Designing a nanobody against a Devosia VOC family protein

The target is a VOC family protein from Devosia, possibly a single domain of it: MKLNHANLAVVDVGATIAFFERFLGFTVLANRNDAFAVLDDGHGFVFNLMVPAKGEVVAYSRNFHLGFFVADEAAVRDKHAELTDAGVETGDVQFHKRGPTGSVGFYCMTPGGFLIEVAANL

The starting binder is a nanobody of 120 residues: QVQLVETGGGLVQAGGSLRLSCAASGNISSIDMMGWFRQAPGKQRELVAAINKDGRLAYADSVKGRFTISRDNTKGSVYLQMNSLKPEDTAVYYCAALEIIEVGKLQLYWGRGTQVTVSS

Computed backbone of the complex, before any changes:
Amino acid sequence: MKLNHANLAVVDVGATIAFFERFLGFTVLANRNDAFAVLDDGHGFVFNLMVPAKGEVVAYSRNFHLGFFVADEAAVRDKHAELTDAGVETGDVQFHKRGPTGSVGFYCMTPGGFLIEVAANL
Amino acid sequence: QVQLVETGGGLVQAGGSLRLSCAASGNISSIDMMGWFRQAPGKQRELVAAINKDGRLAYADSVKGRFTISRDNTKGSVYLQMNSLKPEDTAVYYCAALEIIEVGKLQLYWGRGTQVTVSS
Repeated sequence: MKLNHANLAVVDVGATIAFFERFLGFTVLANRNDAFAVLDDGHGFVFNLMVPAKGEVVAYSRNFHLGFFVADEAAVRDKHAELTDAGVETGDVQFHKRGPTGSVGFYCMTPGGFLIEVAANL
Repeated sequence: QVQLVETGGGLVQAGGSLRLSCAASGNISSIDMMGWFRQAPGKQRELVAAINKDGRLAYADSVKGRFTISRDNTKGSVYLQMNSLKPEDTAVYYCAALEIIEVGKLQLYWGRGTQVTVSS
């Protein structure tokens, strides 16, 4: 059994689609008027984005995030620079004593109202 | 409600070409996307190419420039032209159709798959 999809109600479906396409390599498989979209990461993970129900406020728990592991520290820093250069609100690249080799990464706010983490194991 | 049948798979030498066909039947007017996915043994199913109802195309990076998806709207058929094949393209290729039922609800339809084997 593998986790292979997620479905989120997000603040701005259209902007979130554009963010995931431009910076995270997702492909849009279907989009019904920016109200419900189906994205694929190219590796078997499906990510659905939808508008909230009428009257629903989109608010995620503190530090809720989606994580992306990249190959190494250079890849982390390259993505960080790409996002920062595009004006995206991005946390600092930080090192953590996680696992036997440690890790390096940063957090970034998405237009969907949730964080992503871009990290690499060292 | 939708049935998909793939044909055109087979064994081919590296550098060769194959053309996959997918015949769609049933209530196909509501389909938002048709496309091709593939799965090699021990690996996850992955997107290869897709065409949505607006005619937008999508390709996995690993196949860009080598594979071309096309659609015959009058027949409800979708094709995948695969050129410059590599051993890493070896997989079962599945035709897929996606229908958005409503916000937050979708239906996926899958064909039975067709084996593509690329020998070096």

Numbering runs sequentially along each chain, not by an antibody scheme. The site lies mostly on target strands, where hydrophobic Leu29, Phe36, Val38 and Met50 accompany charged Arg32. All structures here, and all gains, losses and ties in binding, are computational estimates, not measurements. Each candidate is built from and compared with the reference, the best design so far.

Problem. Is my colleague right that Leu98Phe/Gly104Ser should bind more poorly than the starting design?

Solution. Yes, predicted binding is far weaker. In the binder's CDR3, Leu98 rests against target Val38, while Gly104 grazes target Asn7, Phe36 and Met50. The candidate has no reliable bound arrangement, and we cannot tell which edit is responsible.

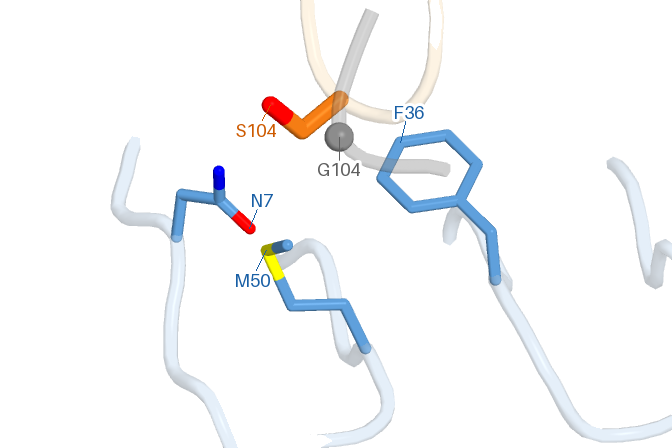
Gly104Ser near target Asn7, Phe36 and Met50, with the old side chain gray, the new one orange and target residues blue. Only one of the repeated predictions is pictured each time, with dashes for its possible hydrogen bonds; the text follows the consensus of the predictions, so the two can differ.

Problem. Can you tell me what Asn52Phe/Gly104Ser does to affinity?

Solution. It lowers predicted affinity sharply. Asn52, in CDR2, only brushes target Leu29, and the edited binder again cannot be placed with confidence. Suspicion falls on the shared serine, but neither edit is isolated.

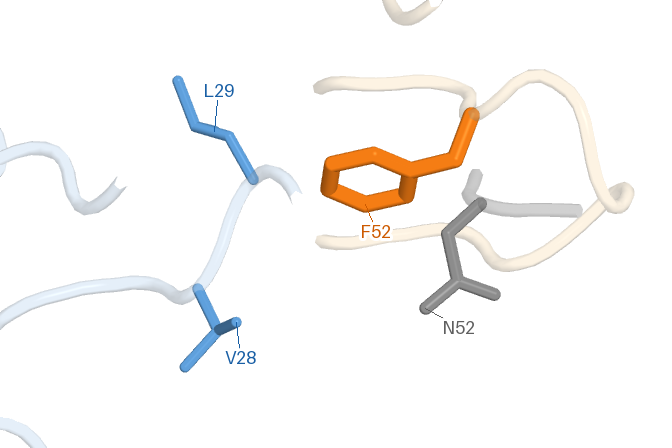
Asn52Phe near target Val28 and Leu29.

Problem. What happens to binding when the binder carries Asn52Leu?

Solution. Predicted binding improves. Where polar asparagine hardly reaches target Leu29, leucine packs against both it and Val28. A similarly sized nonpolar side chain probably suits these greasy neighbours better. This candidate becomes the reference.

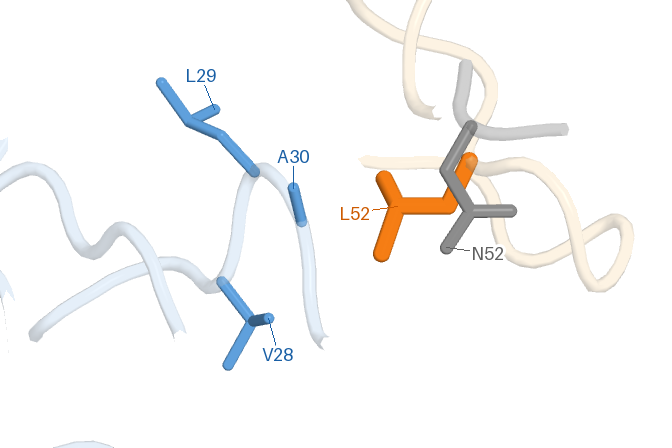
Asn52Leu near target Val28, Leu29 and Ala30.

Problem. My colleague expects Asp32Gly/Gly104Ser to bind more poorly than the reference. Do you agree?

Solution. Yes, the computed loss is large. Binder Asp32, in CDR1, forms a salt bridge with target Arg32, which glycine cannot do. No dependable complex emerges, but with Ser104 present again, the bridge's own worth remains unknown.

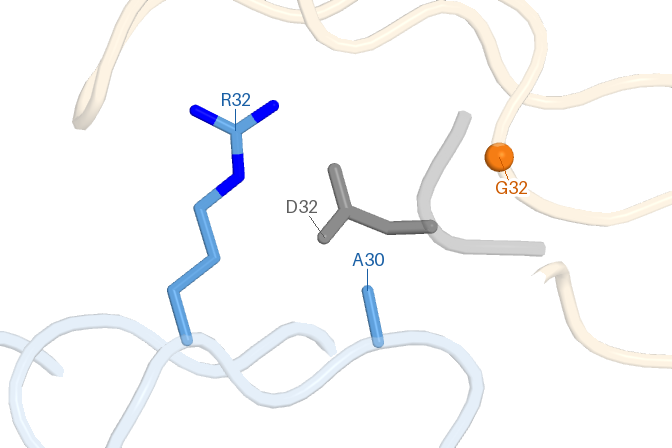
Asp32Gly near target Ala30 and Arg32.

Problem. What does Gly104Arg do to affinity?

Solution. Predicted affinity falls steeply. Glycine skims target Phe36 and Met50; arginine only skims Asn7, Phe36 and Ala53, while binder Val103 loses its packing on target Met50. The long, charged side chain seems to disturb the loop for little return.

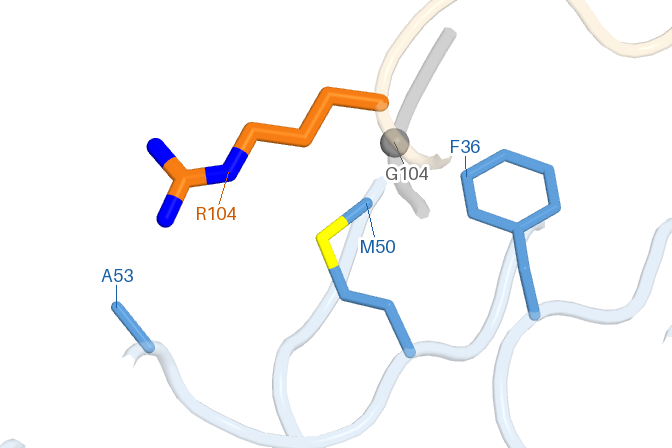
Gly104Arg near target Phe36, Met50 and Ala53.

Problem. How does binding respond to Arg56Ile?

Solution. In the prediction it stays level. Arg56, in CDR2, makes a salt bridge with target Glu21, whereas isoleucine finds no lasting partner. That bridge apparently adds little, as is common for exposed ion pairs. The reference stands.

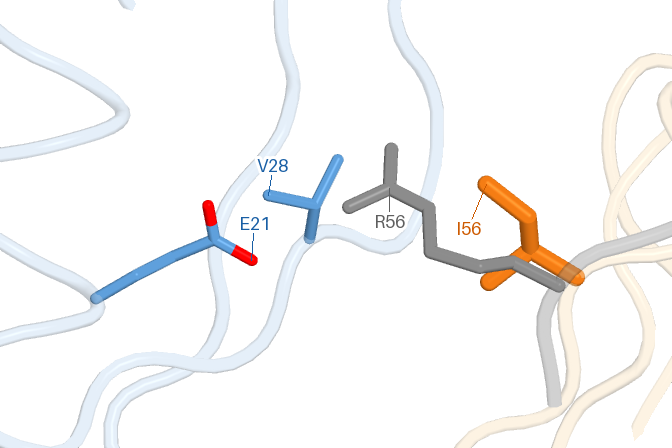
Arg56Ile near target Glu21 and Val28.

Problem. Is it true that Leu52Asn/Lys105Arg binds more poorly than the reference?

Solution. Yes, predicted binding is weaker. Restoring asparagine trades the packing on target Val28 and Leu29 for a faint touch on Leu29. In CDR3, lysine and arginine at 105 both merely graze target Phe36. The reversal is the likelier cause, since Asn52Leu helps on its own.

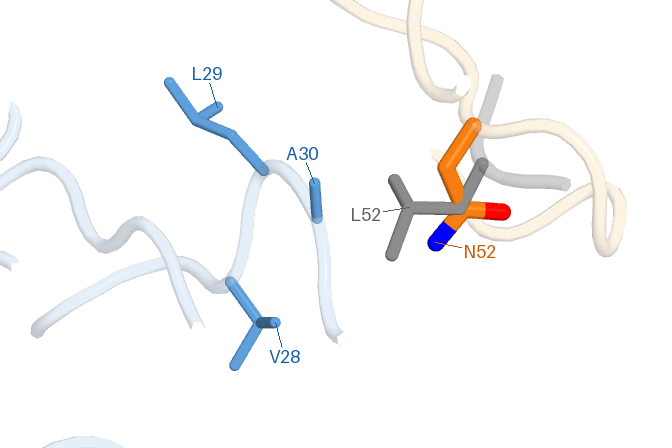
Leu52Asn near target Val28, Leu29 and Ala30.

Problem. Can you say what Leu106Ile/Leu108Phe does to affinity?

Solution. It raises predicted affinity. In the reference's CDR3, Leu106 packs against target Phe36; isoleucine reaches Val38 too. Leu108 has no stable contact, but phenylalanine lies against target Leu29 and Val46. Binder Leu98 also gains target Leu29, and framework Leu47 forms a backbone hydrogen bond with target Gly42. Fuller coverage of the hydrophobic face probably explains the gain, though the credit cannot be divided. Both edits enter the reference.

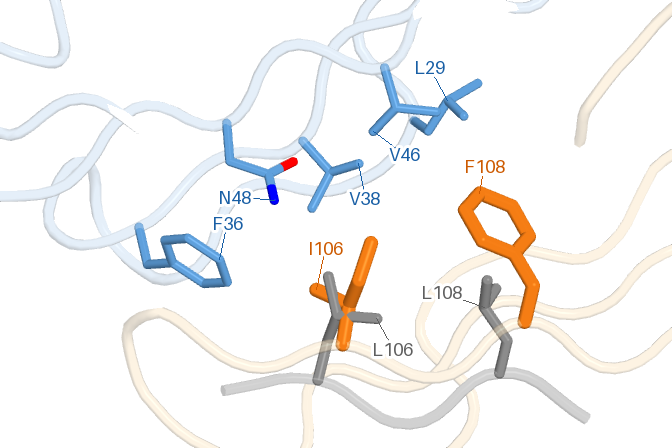
Leu106Ile/Leu108Phe near target Leu29, Phe36, Val38 and Val46.

Problem. What happens to binding with Gly104Leu/Ile106Val?

Solution. Modelled binding deteriorates. Leucine packs on target Phe36 and Met50, which glycine only brushes, and Val106 keeps isoleucine's partners, target Phe36 and Val38. Yet binder Val103 loses target Phe36. Leucine may crowd its neighbour, or the smaller valine may fill its space less well.

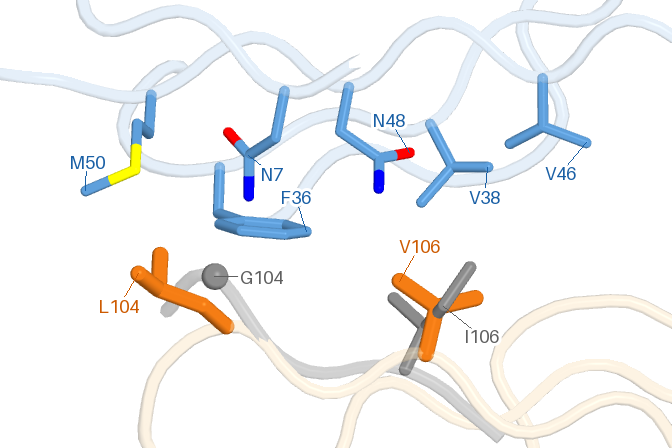
Gly104Leu/Ile106Val near target Phe36, Val38 and Met50.

Problem. Would Leu98Ile/Gly104Tyr bind more poorly than the reference, as my colleague thinks?

Solution. Yes, by a wide computed margin. Ile98 keeps target Leu29 but loses Val38, and Tyr104 packs only on target Met50. Binder Val103 and Phe108 come off target Phe36 and Leu29 respectively, and the hydrogen bond to target Gly42 disappears. Either altered branching or the bulky ring could be unseating the loop.

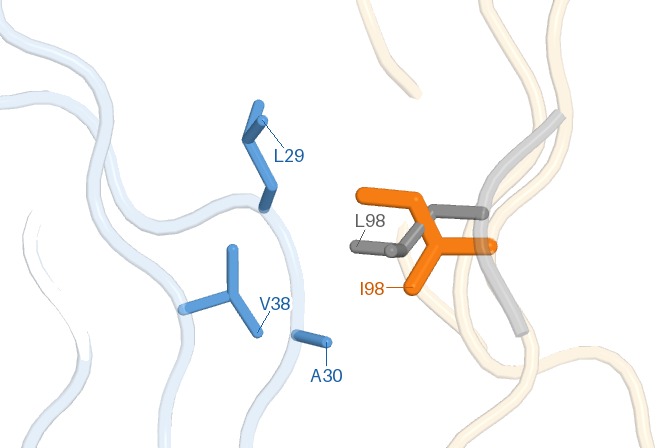
Leu98Ile near target Leu29, Ala30 and Val38.

Problem. What does Arg56Ser/Gly104Arg do to affinity?

Solution. It lowers predicted affinity. Arg56, now only glancing off target Glu21 and Val28, becomes a serine with no steady partner. Arg104 this time packs on target Phe36 and Met50, but binder Val103 loses both, and the bond to target Gly42 goes. The earlier single edits point to Arg104 as the likelier cause.

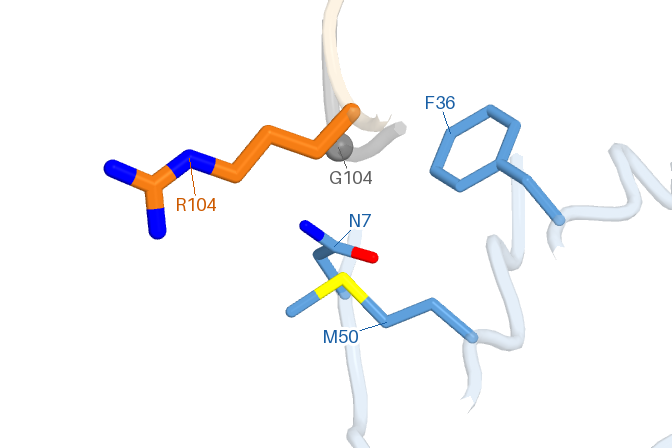
Gly104Arg near target Asn7, Phe36 and Met50.

Problem. What becomes of binding when the binder carries Ile100Lys?

Solution. Predicted binding deteriorates greatly. Ile100, in CDR3, packs against target Ala30, Arg32, Phe36 and Val38 and makes a backbone hydrogen bond with Arg32. Lysine holds none of these. Binder Ile101 takes over some packing, but binder Leu52 loses target Val28 and binder Val103 loses target Phe36. A positive charge presumably fits badly on a hydrophobic patch beside an arginine.

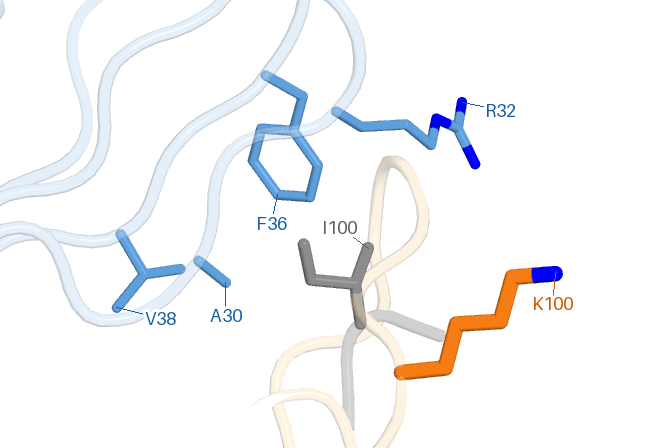
Ile100Lys near target Ala30, Arg32, Phe36 and Val38.

Problem. My colleague believes Glu102Arg binds more poorly than the reference. What is your opinion?

Solution. No, predicted binding is comparable. Either side chain at this CDR3 position scarcely meets target Phe36, which probably explains why reversing the charge matters so little. The reference stands.

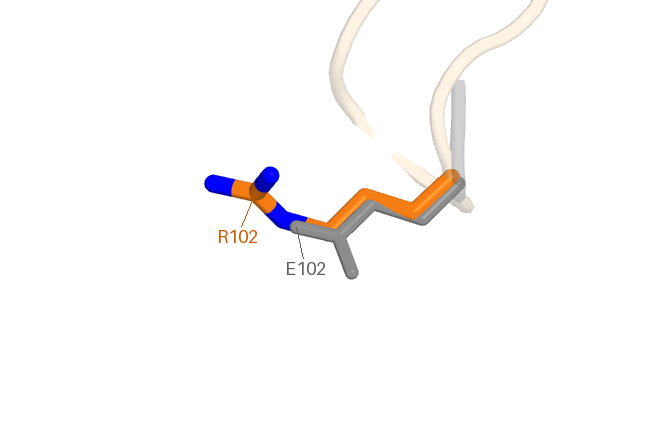
Glu102Arg, with no target residue close enough to be drawn.

Problem. Can you tell me what Gly104Pro does to affinity?

Solution. It raises predicted affinity. Proline turns glycine's light touches on target Asn7, Phe36 and Met50 into packing, and binder Leu47 settles against target Gly42. Binder Lys53 also leaves the like charge of target Arg32, although binder Ile100 loses target Ala30 and its hydrogen bond to Arg32. The compact ring plausibly fills the space and stiffens the loop without pushing binder Val103 off target Phe36. This becomes the reference.

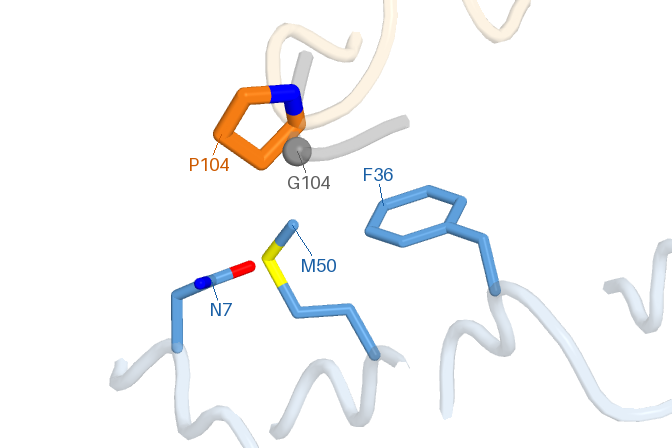
Gly104Pro near target Asn7, Phe36 and Met50.

Problem. What happens to binding with Ser30Tyr?

Solution. Computed binding stays about level. Neither serine nor tyrosine at this CDR1 position keeps contact with the target, so the ring seems to have nothing to offer. The edit is not retained.

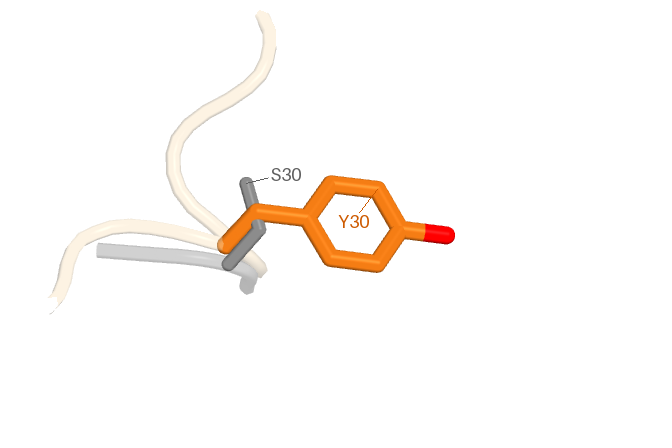
Ser30Tyr, with no target residue close enough to be drawn.

Problem. Is my colleague right that Pro104Phe/Ile106Thr binds more poorly than the reference?

Solution. Yes, predicted binding is far weaker. Phe104 keeps only target Met50 of proline's partners, and Thr106 keeps target Phe36 but loses Val38. Binder Val103 leaves target Phe36, and binder Leu47 leaves target Gly42. Binder Asp32 and Ile100 now pack on target Ala30, and Ile100 regains its hydrogen bond, evidently without compensating. Bulk at 104 and polarity at 106 may both contribute.

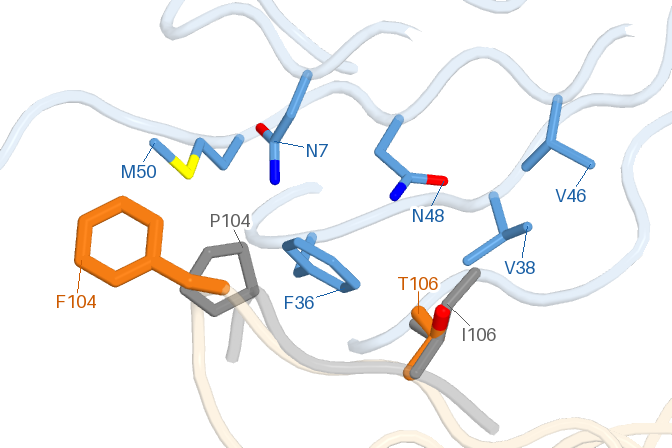
Pro104Phe/Ile106Thr near target Asn7, Phe36, Val38 and Met50.

The best design carries Asn52Leu/Gly104Pro/Leu106Ile/Leu108Phe. It has a confidently modelled interface and is predicted to bind far better than the start: QVQLVETGGGLVQAGGSLRLSCAASGNISSIDMMGWFRQAPGKQRELVAAILKDGRLAYADSVKGRFTISRDNTKGSVYLQMNSLKPEDTAVYYCAALEIIEVPKIQFYWGRGTQVTVSS

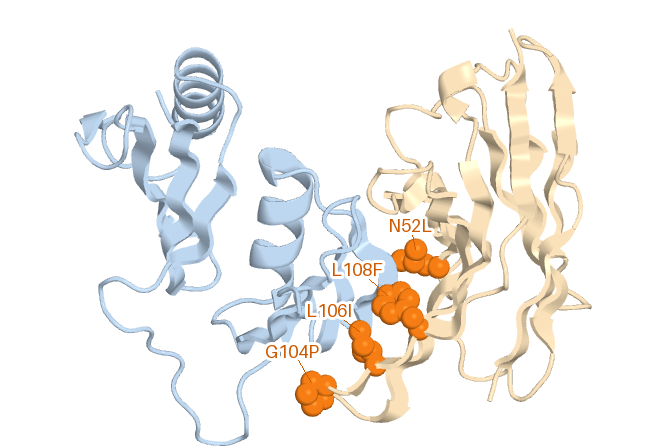
The final complex, with the target pale blue, the binder pale orange and side chains that differ from the start as orange spheres.

What, then, does this target want? The predictions favor nonpolar coverage of its strands. Binder Leu52 covers target Val28 and Leu29, with binder Met33, Leu98 and Phe108 also gathering around Leu29. Binder Ile100, Val103 and Ile106 surround target Phe36, while binder Leu98 and Ile106 cover target Val38. At binder position 104, they favor compact, rigid proline against target Asn7, Phe36 and Met50. The best design also keeps binder Asp32 paired with target Arg32 and binder Leu47 bonded to the backbone of target Gly42, though neither is tested alone.

On the binder, the predictions argue against lysine at 100, asparagine at 52 and arginine at 104. Serine, leucine, tyrosine and phenylalanine at 104 are suspect too, but appear only alongside other edits. The single edits at 30, 56 and 102 make little computed difference. Above all, the predictions favor new packing that leaves the neighbouring hydrophobic contacts largely in place.